Side-chain substitutions in a minibinder against a thioesterase domain-containing protein

The target is a thioesterase domain-containing protein from Pseudomonadota.

Target sequence: MVASIFDDFPSPSSARLLGWEMKGFDAEARTIEIGFQLDDRFLNPAGTVQGGFLAAMLDDTQGPCLFAASEGTVYAPTIDFHVVCLKPARPGRFTGKGRVVSLGKTIAVTEAELFDEGGSMVARGTFTGRVMEGAMARRGEK

Starting binder sequence: PSFLEAVQAAMRELAESALASGDPAEYREAINEVIAVYAYTMTHGAGYLTGEEARELRRFMERTIARLRKALQ

Predicted starting complex, target first:
Amino acid sequence: MVASIFDDFPSPSSARLLGWEMKGFDAEARTIEIGFQLDDRFLNPAGTVQGGFLAAMLDDTQGPCLFAASEGTVYAPTIDFHVVCLKPARPGRFTGKGRVVSLGKTIAVTEAELFDEGGSMVARGTFTGRVMEGAMARRGEK
Amino acid sequence: PSFLEAVQAAMRELAESALASGDPAEYREAINEVIAVYAYTMTHGAGYLTGEEARELRRFMERTIARLRKALQ
């Protein structure tokens, strides 16, 4: 549904690196679903997707979730995160599912889970960010 | 059309389609979709917008979802 709307937009060059695609958002639940597409450029020497790119997909799931859930008013640069790589990942399609756990005045907590094409969870993470109000104005002022 | 105008047109179409349906479930889904289009744009397309255009897009998104929320009342 959301993906079909994006068929009419050119993909930004940065989004093409991870194949990032908005699959869905639920404002009441404060959850998001993001698609990714990786090829063999992202492999470690052992032939599986390098763990740093798993973390990048999780980050690119949770960040947009928080931004969307706040209707563009909150940007929360990451203070720290904890990522667990649960099983080896092969190049291909992935789905990130994110949610806002807590959004306070100064601290935001989000979670994200990453699934392979078969529906198995390959990684998950928890993110803590420092809330910066007016993030939209800062991103647009360059 | 400019990049800004294209994104606004997508948001408008989502809202108008939902409002024409008269169905509250469609209004809720459209709110989700409009916000999703906005978040996608600002996450991966912000470089195609000036600062003023980015502020205008957020205001447009806000007005659009406000129309849908009012229809839910």
């Amino acid at each position: 549904m959301v993906a079909s709307i994006f068929d009419d937009f050119p993909s930004p060059s940065s989004a093409r690196l991870l194949g990032w695609e908005m699959k869905g958002f639920d404002a009441e639940a404060r959850t998001i679903e993001i698609g990714f597409q990786l090829d063999d450029r992202f492999l470690n020497p052992a032939g599986t997707v390098q763990g740093g790119f798993l973390a990048a997909m999780l980050d690119d799931t949770q960040g947009p979730c928080l931004f969307a859930a706040s209707e563009g008013t909150v940007y929360a640069p990451t203070i720290d995160f904890h990522v667990v790589c649960l099983k080896p990942a092969r190049p291909g399609r992935f789905t990130g599912k994110g949610r806002v756990v807590s959004l306070g005045k100064t601290i935001a907590v989000t979670e994200a889970e990453l699934f392979d094409e078969g529906g198995s969870m390959v990684a998950r993470g928890t993110f803590t960010g420092r809330v910066m109000e007016g993030a939209m104005a800062r991103r647009g002022e360059k | 059309p400019s990049f800004l105008e294209a994104v606004q047109a997508a948001m408008r179409e989502l809202a108008e389609s939902a409002l024409a349906s008269g169905d509250p479930a469609e209004y809720r889904e459209a709110i989700n979709e409009v916000i999703a289009v906005y978040a996608y744009t600002m996450t991966h397309g912000a470089g195609y917008l000036t600062g003023e255009e980015a502020r205008e897009l957020r205001r447009f998104m806000e007005r659009t979802i406000a129309r849908l929320r009012k229809a839910l009342q």

All structures and changes in binding are computed predictions, not laboratory measurements.

The first mutant of the binder is A6R/Y40Q. A6, in helix 1, only grazes target F9, while Y40, in helix 2, lies against target F6, W20 and M22. Judged against the starting design, the pair confers greatly improved predicted binding, and this mutant becomes the parent, the design on which further mutations are made. R6 forms a salt bridge with target D8 and rests on F9, Q40 keeps the tyrosine's partners, and binder V37 gains contact with target V2. The charge pair and the slimmer side chain at 40 may both help, but their effects cannot be separated here.

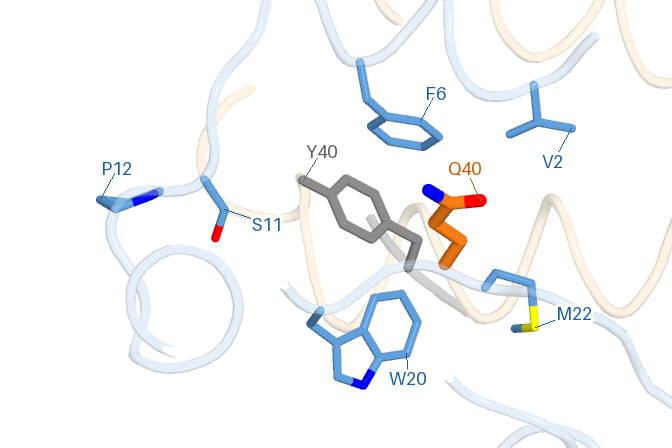
Y40Q among target F6, W20 and M22, with the old side chain gray, the new one orange and target residues blue. Each close-up shows one of several predicted models, with close polar atoms joined by dashes; some don't hold up in repeat predictions, and the text doesn't count them.

N32S alters a helix 2 asparagine that touches target F25 and D26 and hydrogen bonds to the backbone of A27. Against the target, it makes for a far worse predicted binder. No reliable bound arrangement emerges; serine may be too short to reach the target backbone.

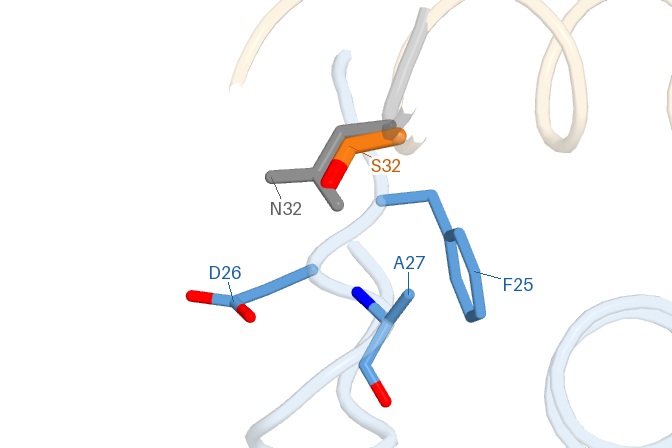
N32S overlaid on the parent's pose, beside target F25, D26 and A27.

N32W puts tryptophan in place of the same hydrogen-bonding asparagine. With this mutation, the modelled association seems to deteriorate sharply, and the binder's placement is again uncertain. Since both a smaller and a larger residue fare badly, the reach and bonding geometry of the amide probably matter.

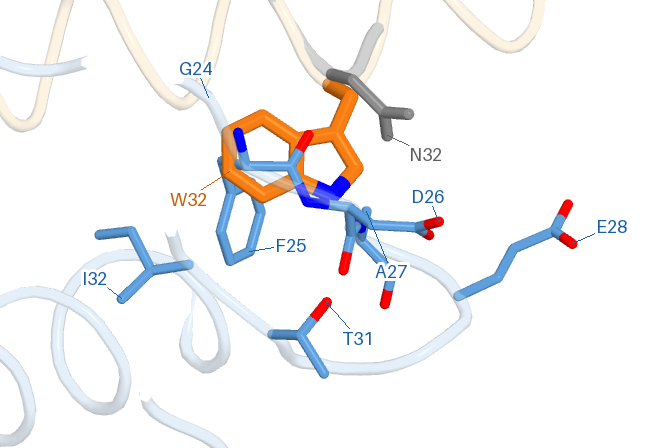
N32W overlaid on the parent's pose, near target F25, D26, A27 and E28.

T43L changes a helix 2 threonine lying against target P64. Once it is introduced, the predicted interaction strengthens, and the mutant becomes the parent. L43 keeps P64 and adds target F67, suggesting that a longer, nonpolar side chain covers this hydrophobic patch better. Other contacts shift too: binder N32 gains a hydrogen bond to the backbone of target F25, while binder M61 and I65 draw away from target E71.

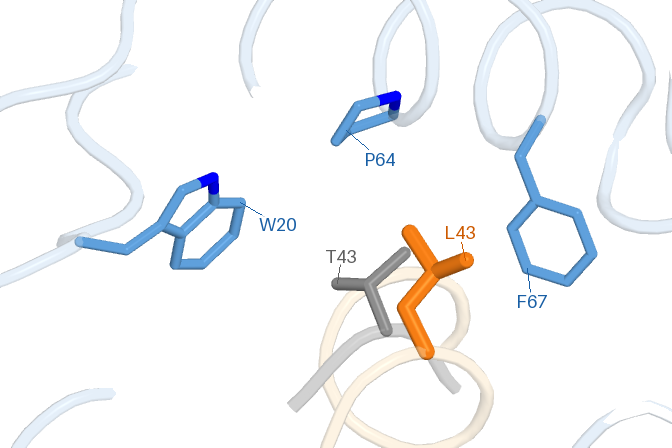
T43L with target W20, P64 and F67.

R28V/N32M replaces two helix 2 residues, the arginine paired with target E28 and the asparagine bonded to the backbone of target F25 and A27. Predicted binding after these mutations is much weaker, with no dependable model of the complex. Neither new side chain can reproduce those polar interactions, although the loss cannot be assigned to either alone.

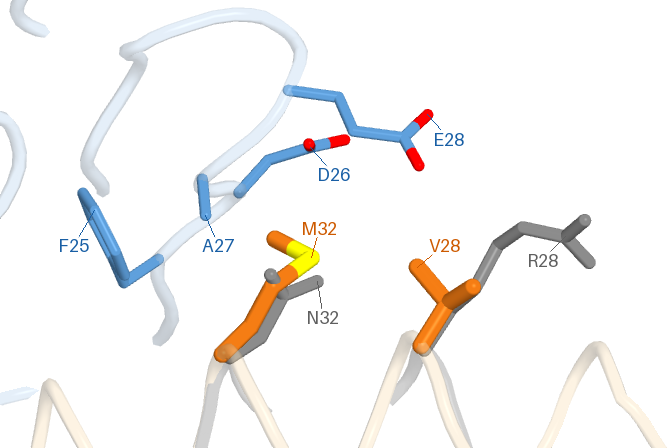
R28V/N32M overlaid on the parent's pose, beside target F25, D26, A27 and E28.

I35H affects a helix 2 isoleucine in contact with target F25, A68 and E71. Judged against the parent, it confers greatly diminished predicted binding. The binder cannot be placed with confidence, perhaps because a flat, polar ring fits poorly against the nonpolar part of this site.

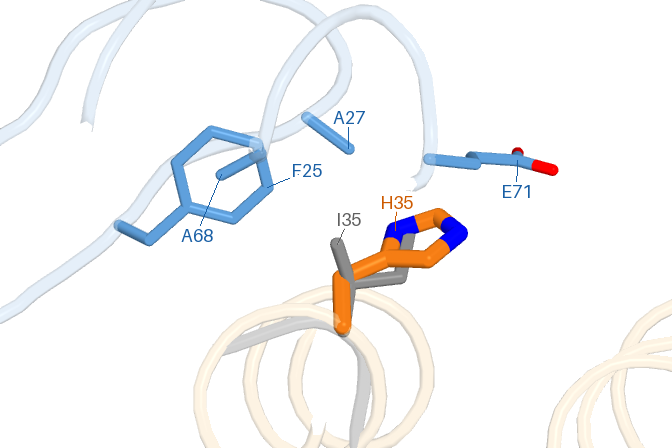
I35H overlaid on the parent's pose, near target F25, A68 and E71.

I65L, in helix 3, changes a residue that now only brushes target E71. Against the target, it makes for a better predicted binder and is carried forward in the parent. L65 remains just as peripheral, and although binder R6 gains contact with target I5, the contacts do not clearly explain the improvement.

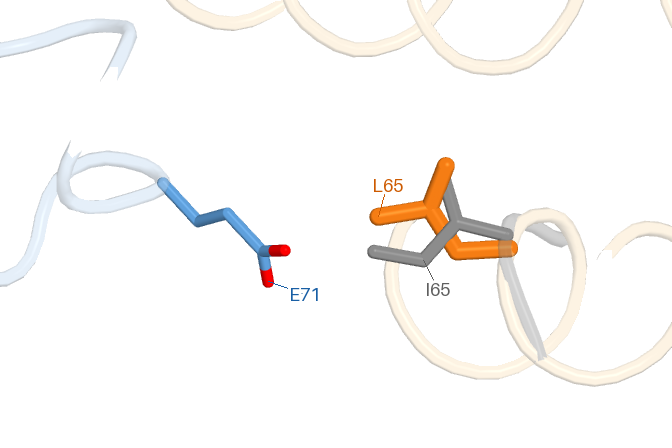
I65L beside target E71.

I35T returns to the isoleucine that meets target F25, A68 and E71. With threonine there, the modelled association seems to deteriorate. T35 retains F25 and A68 but no longer reaches E71. Taken with the histidine mutant, this suggests a preference for a sizeable aliphatic side chain.

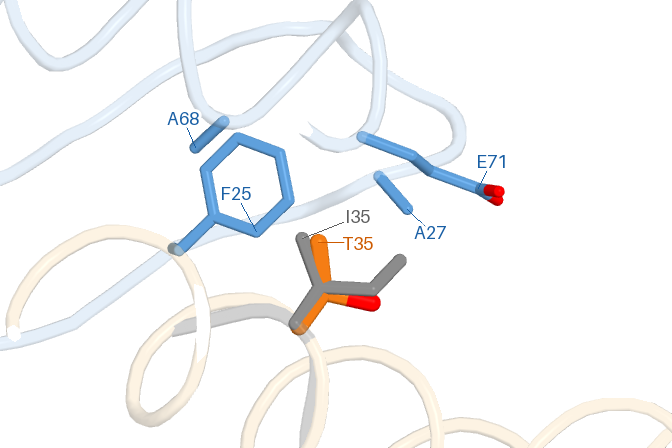
I35T with target F25, A68 and E71.

H44E replaces a helix 2 histidine resting on target S11, A15 and W20. Once it is introduced, the predicted interaction weakens. E44 trades A15 for target F6 and makes a backbone hydrogen bond with S11. The cost of putting a negative charge beside aromatic rings may outweigh that extra bond.

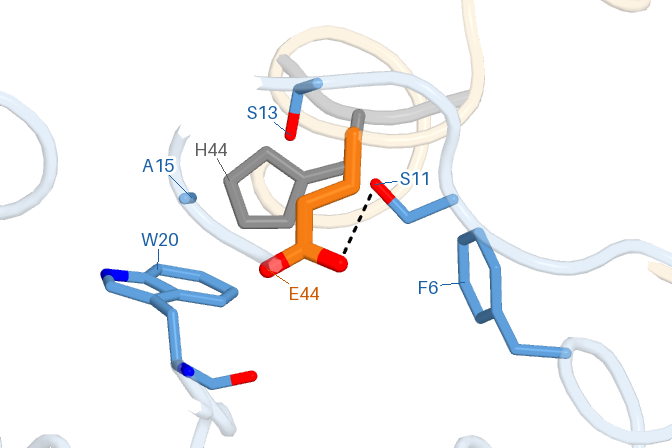
H44E among target F6, S11, A15 and W20.

A36V enlarges a helix 2 alanine facing target M22. Computed binding after this mutation is weaker. V36 touches target F25 as well as M22, but its branched side chain may crowd a closely fitting surface, and valine also favors helices less than alanine does.

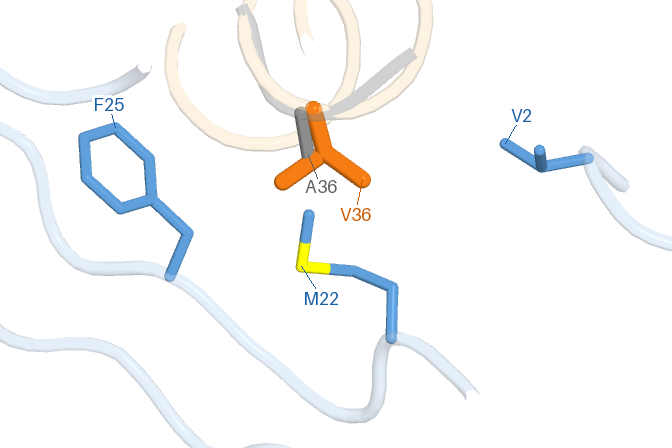
A36V with target V2, M22 and F25.

A39Q, one turn farther along, changes an alanine set against target F67 and A68. Judged against the parent, it confers severely diminished predicted binding. No trustworthy pose is obtained; a long, polar side chain plausibly has no room where the two helices meet.

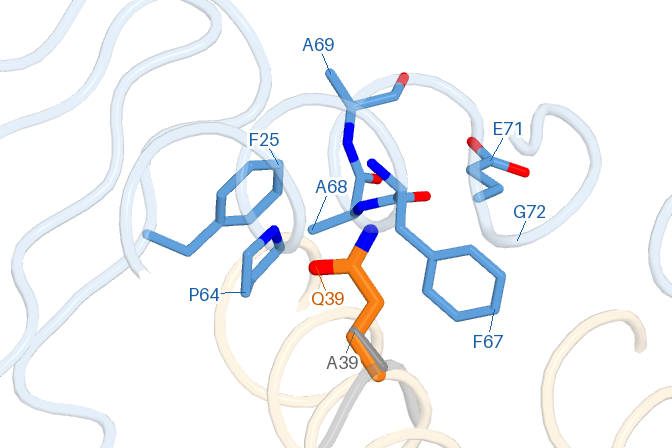
A39Q overlaid on the parent's pose, near target P64, F67 and A68.

R6V replaces the helix 1 arginine that lies along target I5 and F9 and pairs with D8. Against the target, it makes for a worse predicted binder. V6 keeps only F9, which suggests that arginine's reach and charge are useful, without establishing what Y40Q contributes.

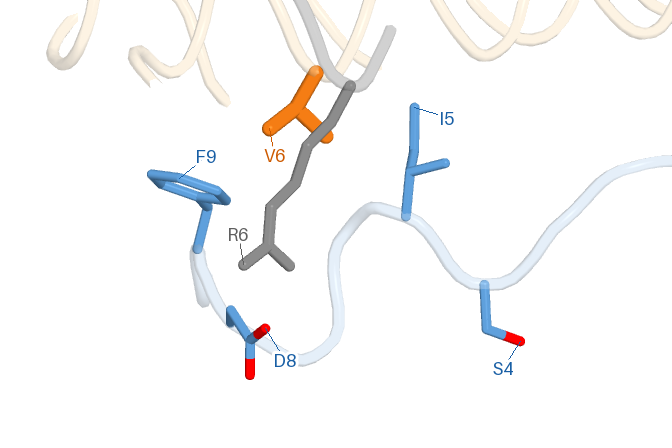
R6V with target I5, D8 and F9.

R28Y alters an arginine that, in the current parent, makes only marginal contact with target E28. With tyrosine there, the modelled association seems to deteriorate. Y28 leans on target E28, and binder H44 loses contact with target S11. A positive charge near the glutamate may be helpful even without a close salt bridge.

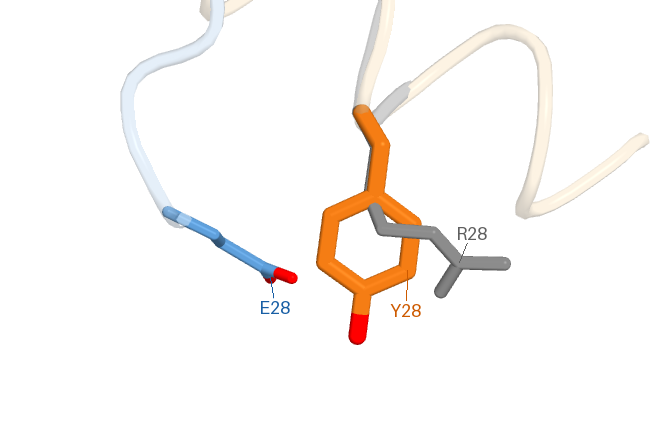
R28Y beside target E28.

A39V adds two methyl groups to the alanine facing target F67 and A68. Once it is introduced, the predicted interaction weakens. V39 keeps both partners and also reaches target M22. The penalty is milder than with glutamine, consistent with a tight space best suited to a small residue.

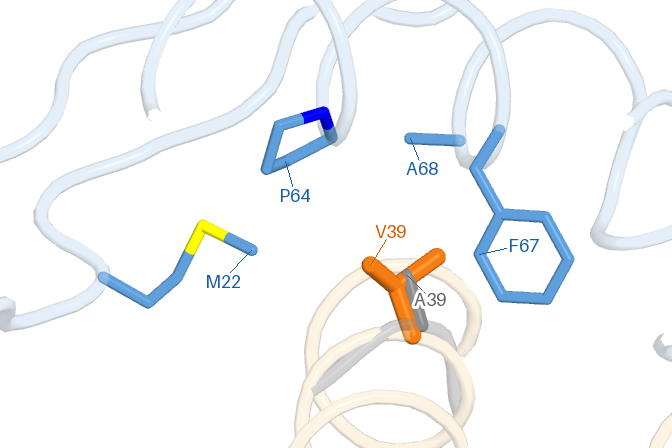
A39V with target M22, F67 and A68.

M42Y exchanges a helix 2 methionine lying on target F67. Binding after this mutation is predicted to be weaker. Y42 retains F67 and contacts target A137, hydrogen bonding to its backbone. These added contacts leave the decline unexplained.

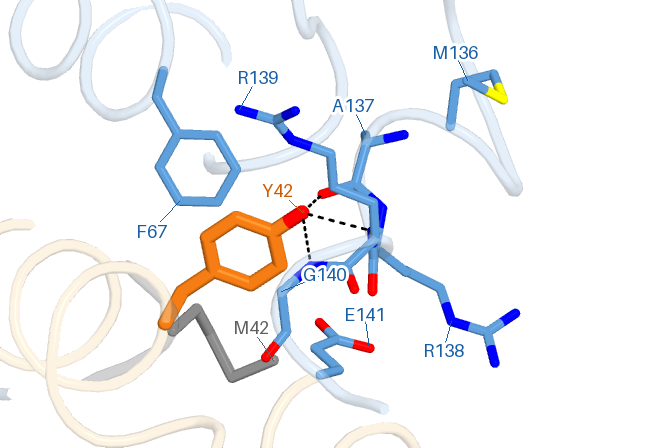
M42Y near target F67, M136 and A137.

Y48H changes a helix 2 tyrosine that touches target F9 and P10 and hydrogen bonds to the P10 backbone. Judged against the parent, it confers essentially no change in predicted binding, and the parent is retained. H48 preserves the F9 contact and the hydrogen bond, so either polar ring appears to serve.

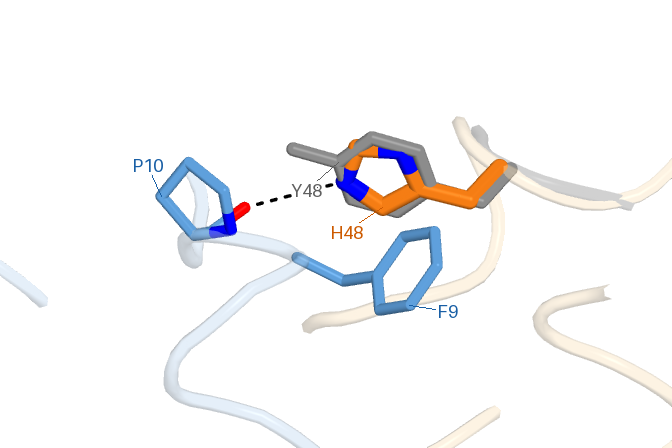
Y48H with target F9 and P10.

The best design overall carries A6R/Y40Q/T43L/I65L. It is predicted to bind far better than the starting design, and its interface is modelled with confidence.

Final binder sequence: PSFLERVQAAMRELAESALASGDPAEYREAINEVIAVYAQTMLHGAGYLTGEEARELRRFMERTLARLRKALQ

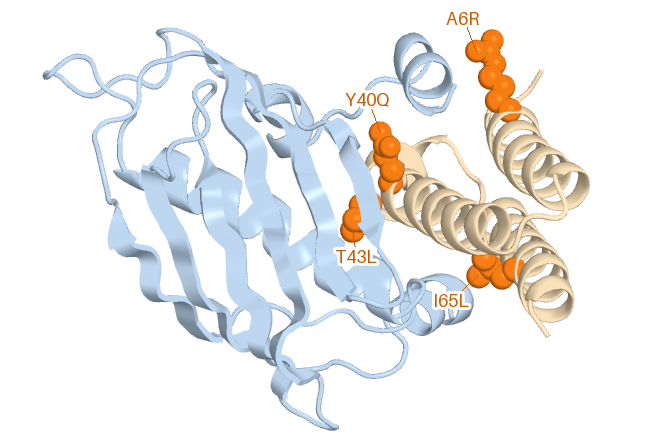
The final complex, with the target pale blue, the binder pale orange and the side chains of A6R/Y40Q/T43L/I65L as orange spheres.

The predictions favor a binder whose second helix carries most of the interface, fitting closely over target W20, M22, F25, P64, F67 and A68. Along that helix they favor asparagine at 32 to bond with the target backbone, isoleucine at 35 and leucine at 43 for nonpolar packing, and alanine at 36 and 39, where space appears limited. Methionine at 42 and histidine at 44 outperform the alternatives tried, while 48 accepts tyrosine or histidine. Arginine is preferred at binder positions 6 and 28, near target D8 and E28. Leucine at binder position 65 helps for unclear reasons, and glutamine at 40 is supported only in combination with A6R.

The same predictions argue against replacing the binder's N32, introducing polarity at 35 or negative charge at 44, and adding bulk at 36, 39 or 42. Extra contacts alone are a poor guide, since A36V, A39V and M42Y each reach more of the target yet are expected to bind it less well.